The target is a hemerythrin domain-containing protein from a Gammaproteobacteria bacterium.

Target sequence: MSSDHKRCDGFFLDAEKAASKDDWPATQQAYQEFYPSMELHFTMEEKVLFPAFEQAQGSEMGPTQVMRHEHEQMRGLMRSMQNALDAEDKDTFLGEAETLLMFMQQHNAKEEMMLYPMADQLLADKSNQVISEMQTLAEE

Starting nanobody, numbered sequentially along the chain: QVQLQESGGGLVQAGGSLRLSCAVSGISVSSADMYWYRQAPGKQRELVAIILSNGLTGYADSAKGRFTISRDNTKNTVYLQMDNLKPEDTAVYYCNATKGTRLYWGQGTQVTVSS

Co-folded model of the target and the binder:
């Protein structure tokens, strides 16, 4: 999961760089790599990892509730950035990109420093099944 | 208006300790996720420690076992206790509060660790 965070970050930084140079075709191309990659990351977590964690913990109250909420906040920013990109609105796109970049970094840090270690302990005997299910989604 | 003000930085010998403070106004520290970042000269800003609104904490590998994030809700203040300091910890340390998609930054406090 943490290597997936780095992959998505790479696409995002390419889009930000292209927009800063007013290269809107390159911005669109990079952002079209970022958006589906990020949505796939959310889907692997929301459909496989978070349900497995919540079931093993016996509650939906906890860190996965926070992460689900943050996914929706990021989706909102991602849609707003797409709109700014379509309008070639540089100031809005770059301003929202700074916000989303920081939010993504904080979100990913919470997962890497807290959620994933908790999941490794809680799901140790199910880890192969969880990994396999996420890999199946990544191939769709 | 949300304001964050760091203090407690300074010069310290390797192996020493410092406690940084982040005084917050305009929001409650218990309603936001609170972060400590640092930025060394010529390097990118990096996350050091997190305390979530629910009290859960997390640390970067470089900080584990040496640094402790905490908060005092009565004083609306977040702390970073830094022990066993190393020259590599030399940086400007920044406090960040995040509530929703809104991020708030302090001005930073310099920490210098001499050998």

Every structure and outcome here is a prediction, with no measurement of binding behind it.

What happens when the binder takes D33E in CDR1 and L103I in CDR3? The design ranks about the same, and the start remains the incumbent. The longer acid keeps both the salt bridge to target K110 and the unfavorable closeness to the like charge of target E70. Isoleucine rests on target M102 as leucine did, so the chemistry hardly changes.

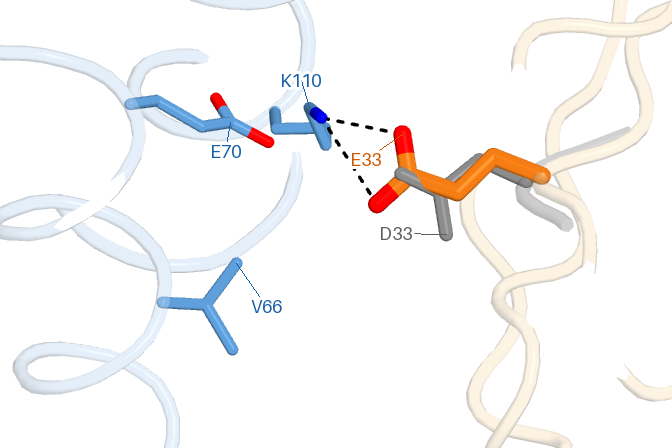
D33E is shown near target V66, E70 and K110, with the old side chain gray, the new one orange and target residues blue. Only one of the repeated predictions is pictured each time, with dashes for its possible hydrogen bonds; the discussion ignores those that don't recur across predictions.

How do Y35R in CDR1 and I50D in CDR2 fare? The calculation strongly disfavors them. Binder Y35 lay against target Q106 and K110, hydrogen-bonding to the lysine, while I50 covered target K110 and M113. The variant cannot be placed reliably, but charges probably suit this spot poorly: arginine would face a lysine, and aspartate a greasy methionine.

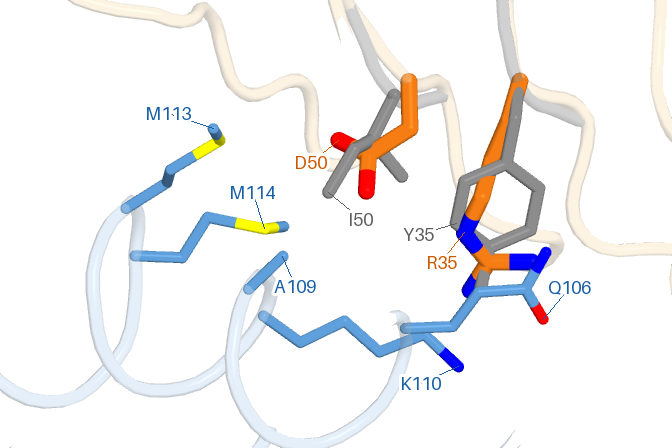
I50D and Y35R are laid onto the earlier design's pose, beside target Q106, A109, K110, M113 and M114.

What about Y35E, with Y59R in CDR2? This design ranks far lower, and its binding mode is uncertain. Glutamate might pair with target K110, but it lacks the ring that covered that lysine and target Q106. Binder Y59 only grazed target M113. With both charges now tried at 35, the lost ring is a plausible cause, though each came with another replacement.

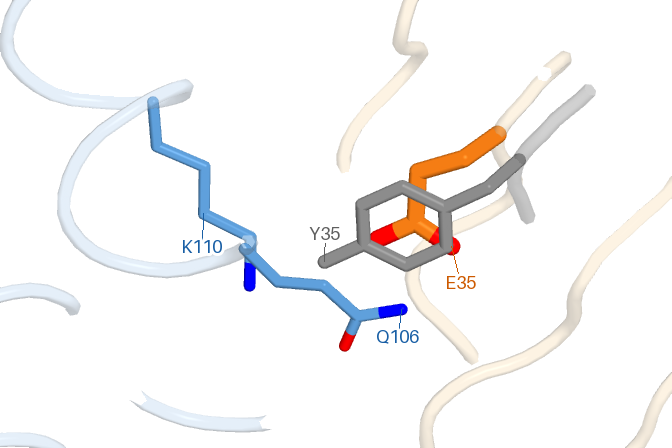
Y35E is shown with target Q106 and K110.

Where do L56N and G58F, both in CDR2, leave the design? It ranks far lower, without a dependable placement. Binder L56 brushed target M114, and G58 brushed target M113 and M114. Polar asparagine is a poor match for methionine, and phenylalanine may need more room than glycine leaves.

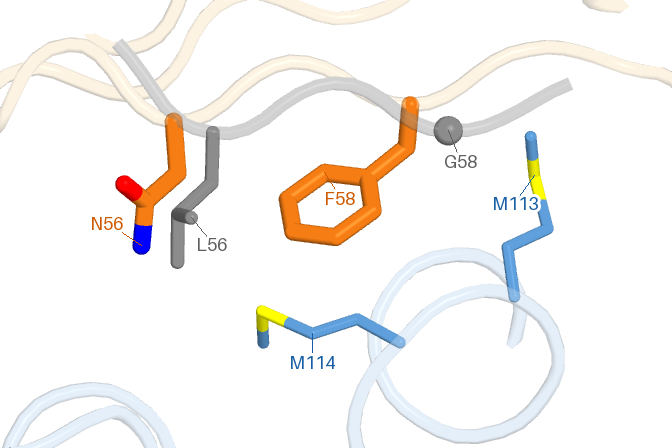
G58F and L56N are shown with target M113 and M114.

Suppose L103I returns alongside G100D in CDR3: what then? The pair ranks higher and becomes the incumbent. Binder I103 stays on target M102. Position 100 trades light contact with target Q73 and F103 for light contact with target H69 and Q73, and binder T98 now settles against target F103. Since L103I appeared in a neutral round, aspartate is the likelier contributor, perhaps by shaping the loop.

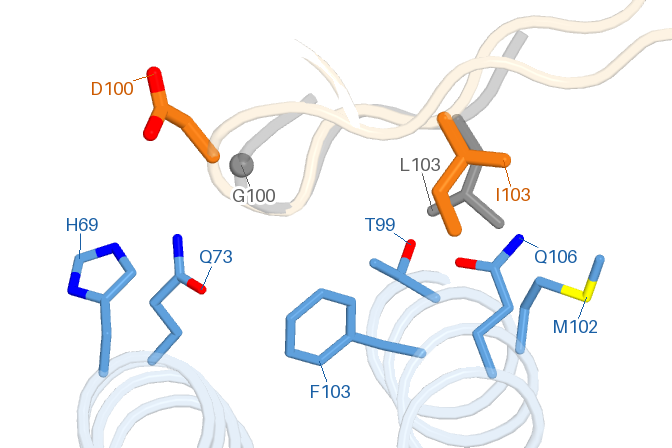
L103I and G100D are shown with target H69, Q73, T99, M102, F103 and Q106.

What follows from adding D33Q and G58A, in CDR1 and CDR2? The calculation favors them, and both are carried forward. Glutamine gives up the salt bridge to target K110 but removes the repulsion with target E70, merely skimming it and V66. Alanine fits against target M113 and M114, which glycine hardly reached. Binder N54 gains a hydrogen bond to the backbone of target G62, while I50 leaves target A109. Either charge relief or the added methyl could explain the gain.

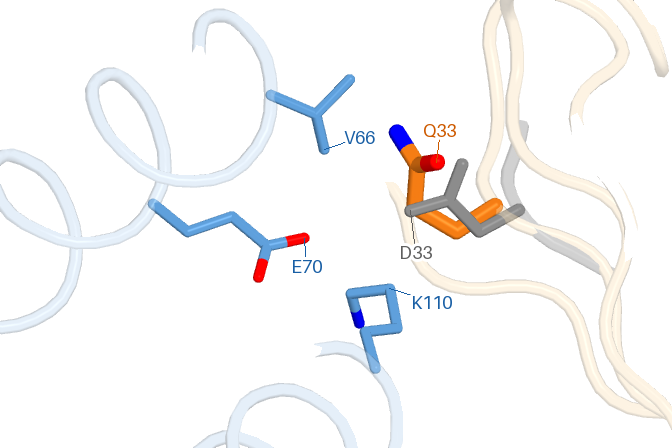
D33Q is shown with target V66, E70 and K110.

How does the incumbent respond to L52F in CDR2 and I103V in CDR3? The variant ranks far lower, with no trustworthy model of the complex. Binder L52 nestled among target P63, K110 and M114, where a rigid ring may fit badly. Valine also shortens the side chain that reached target M102.

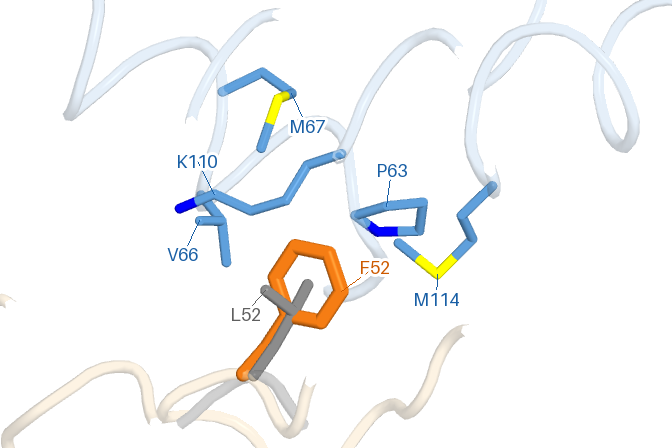
L52F is shown with target P63, V66, M67, K110 and M114.

What do S28A in CDR1 and L56D in CDR2 do? They are disfavored. Neither residue at 28 makes lasting contact with the target. Binder L56 spanned target G62, P63 and M114, whereas aspartate keeps only M114, and the bond from binder N54 to target G62 disappears. This largely nonpolar patch probably makes a poor home for a charge.

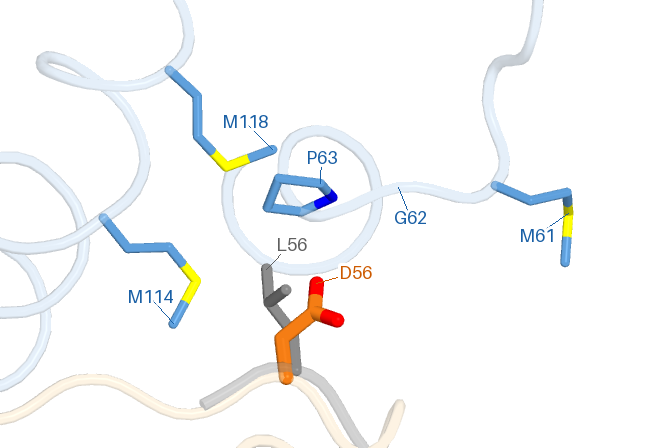
L56D is shown with target M61, G62, P63, M114 and M118.

How do Q33Y in CDR1 and N54W in CDR2 compare with the incumbent? They rank far lower. Tyrosine lies against target V66 and K110, closer contact than glutamine made. Tryptophan also reaches V66, but sacrifices the backbone bond to target G62, and binder L56 slips off target P63. The new bulk seems to disturb the loop's seating.

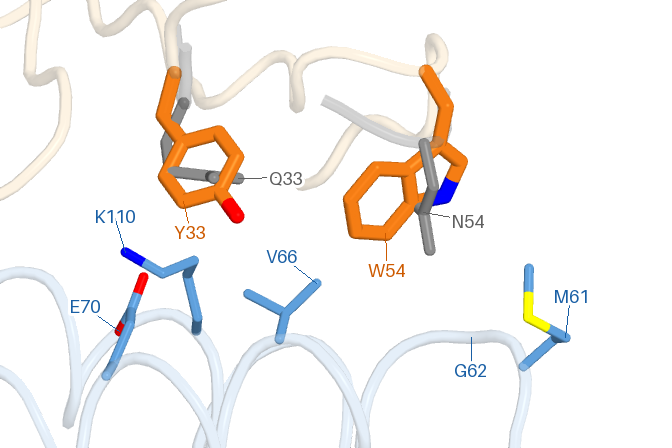
N54W and Q33Y are shown with target M61, G62, V66, E70 and K110.

What is the effect of L56I in CDR2 with T98V in CDR3? The design is strongly disfavored. Isoleucine retains leucine's contacts with target G62, P63 and M114. Valine stays against target F103 but lacks the hydroxyl that bonded to target Q106. That bond is the visible loss, though L56I may also contribute.

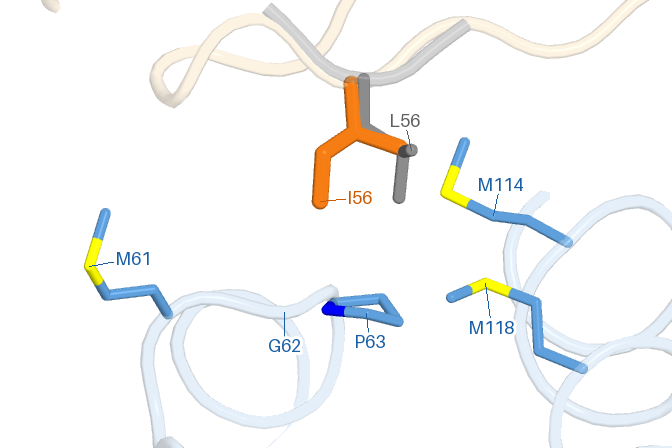
L56I is shown with target M61, G62, P63, M114 and M118.

What if two CDR2 residues trade identities, through I50L and L52I? The ranking is essentially unchanged, so the incumbent stays. Position 50 still covers target K110 and M113, and 52 still meets target P63, K110 and M114. Binder D100 gains a hydrogen bond to target H69 as N54 loses its bond to target G62. Similarly sized aliphatic residues appear acceptable here.

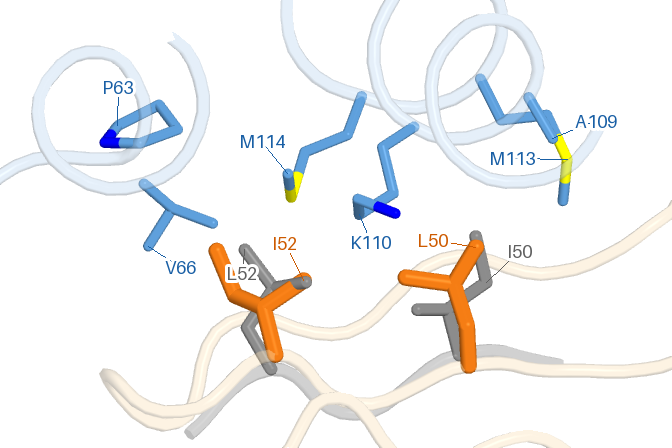
L52I and I50L are shown with target P63, V66, A109, K110, M113 and M114.

How does L56I fare with D100L in CDR3? This combination ranks far lower. Isoleucine again keeps target G62, P63 and M114, while leucine at 100 only skims target H69, Q73 and F103, much as aspartate skimmed H69 and Q73. The contacts do not explain the drop. Both rounds with L56I went badly, which casts suspicion on it without isolating it.

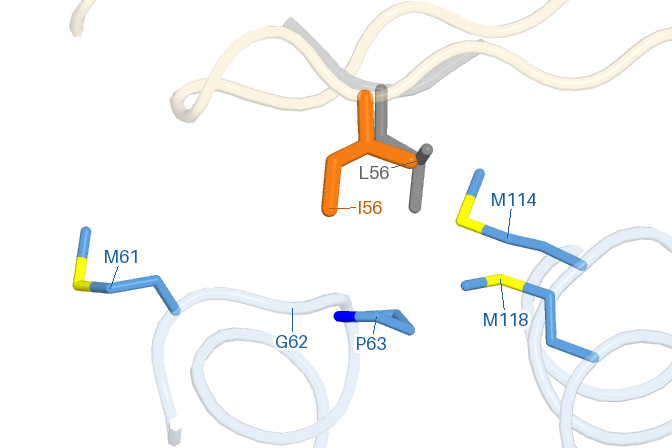
L56I is shown among target M61, G62, P63, M114 and M118.

What comes of T101I and I103F, both in CDR3? The design ranks higher and takes over as incumbent. Isoleucine keeps threonine's contacts with target Q73, L77 and F103, offering a fully nonpolar side chain to a mostly hydrophobic site. The binder's new F103 extends beyond target M102 to target T99, F103 and Q106. Better nonpolar coverage is a likely reason, with the credit undivided between the replacements.

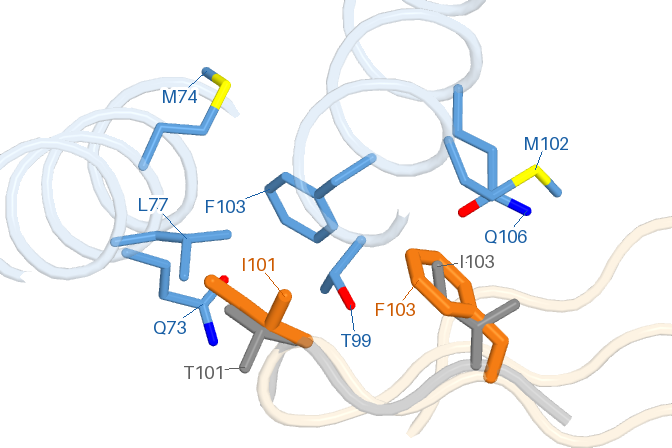
T101I and I103F are shown with target Q73, M74, L77, T99, M102, F103 and Q106.

Where does a design with I50W in CDR2 and I101Q in CDR3 land? It ranks far lower. Tryptophan adds target A109 to its contacts with K110 and M113, but binder L47 loses target M113, L52 shifts from target M114 to V66, and N54 releases target G62. Glutamine bonds to the backbone of target Q73 and keeps L77, yet leaves target F103. Even with binder Q33 now bonding to target E70 and K110, polar gains apparently fail to repay the lost packing.

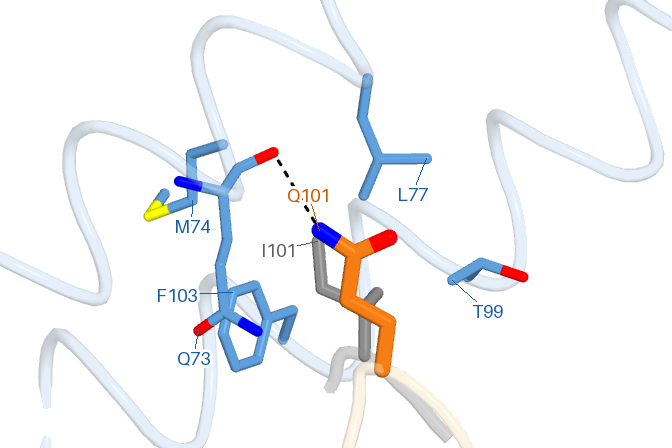
I101Q is shown with target Q73, M74, L77, T99 and F103.

What results from L52F with L56G, both in CDR2? The calculation strongly disfavors the pair. Phenylalanine keeps target K110 and M114 but loses P63, and glycine gives up all of leucine's steady contacts. Binder T98 moves against target Q106, while N54 loses target G62 and I101 loses target L77. Uncovering the patch around target P63 is probably costly.

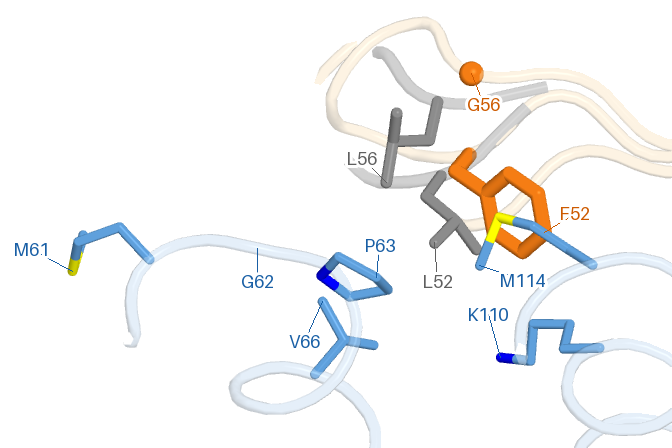
L52F and L56G are shown with target M61, G62, P63, V66, K110 and M114.

How are Y35W in CDR1 and T98D in CDR3 judged? They rank far lower. Tryptophan covers target Q106, A109 and K110 but loses tyrosine's hydrogen bond to K110. Aspartate forms a salt bridge with that lysine, yet sits near acidic target E70 and surrenders both the bond to target Q106 and the contact with target F103. Binder F103 also leaves target T99. New bonds from binder Q33 to target E70 and D100 to target Q73 seem not to compensate.

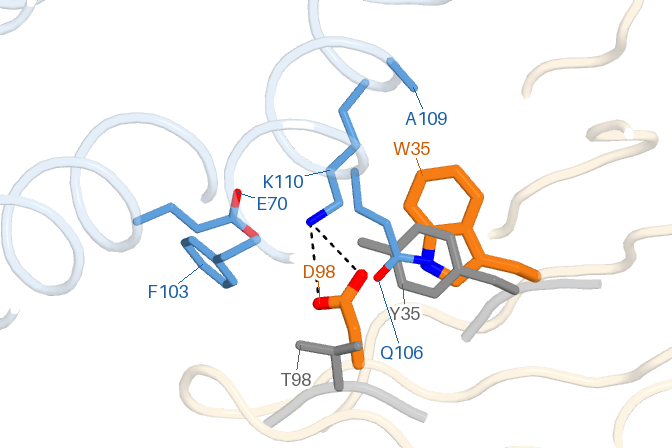
T98D and Y35W are shown with target E70, F103, Q106, A109 and K110.

And if Y35W comes with S53I in CDR2? The design ranks lower. Tryptophan lies against target Q106 and K110, again without the hydrogen bond, and isoleucine loses serine's faint contact with target V66. Binder Q33 bonds to target E70 and K110, but I50 leaves K110, and N54 and L56 both leave target G62. Tyrosine's hydroxyl may therefore matter as well as its ring.

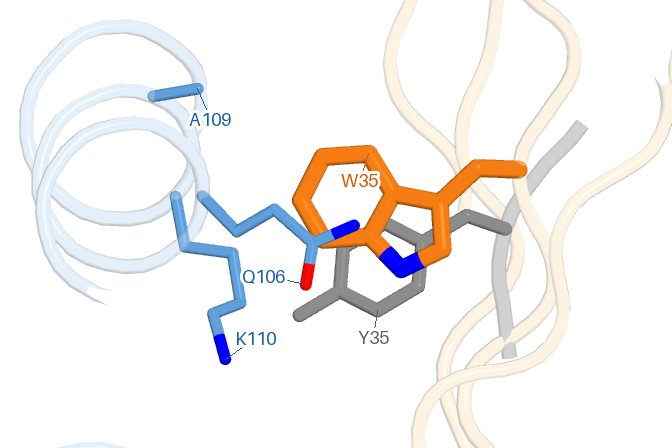
Y35W is shown with target Q106, A109 and K110.

The best design overall is the remaining incumbent, carrying D33Q, G58A, G100D, T101I and L103F. It ranks far higher than the start, and its interface is predicted with confidence.

Final sequence: QVQLQESGGGLVQAGGSLRLSCAVSGISVSSAQMYWYRQAPGKQRELVAIILSNGLTAYADSAKGRFTISRDNTKNTVYLQMDNLKPEDTAVYYCNATKDIRFYWGQGTQVTVSS

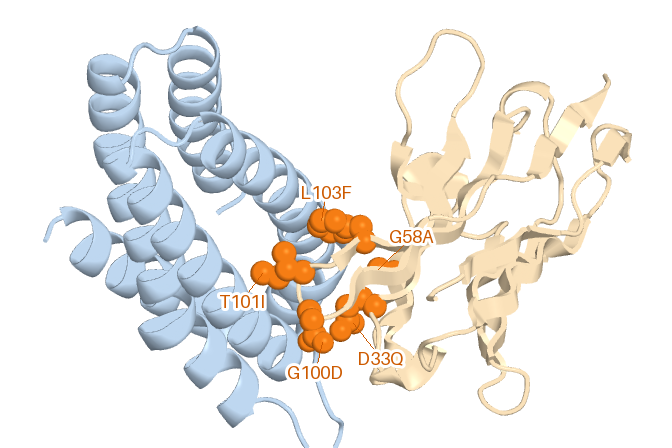
The final complex is shown with the target pale blue, the binder pale orange and side chains that differ from the start as orange spheres.

For this target, the predictions favor nonpolar coverage on either side of a small hydrogen-bond network. On one side, binder L47, I50, L52, L56 and a small A58 cover target P63, K110, M113 and M114, with N54 bonding to the backbone of target G62. On the other, binder I101 and an aromatic F103 cover target Q73, L77, T99, M102 and F103, helped on M102 by framework Y37 and W105. Between them, binder Y37, N96 and T98 hydrogen-bond to target Q106, and Y35 to target K110. Neutral glutamine at binder 33 and aspartate at 100 accompany higher rankings.

Because the replacements came in pairs, what to avoid is inferred. The calculation disfavors designs with large rings at binder 50, 52, 54 or 58, charges at 50 or 56, or glutamine at 101, and designs that give up Y35, L56 or T98. An acid that reaches target K110 also risks lying beside target E70.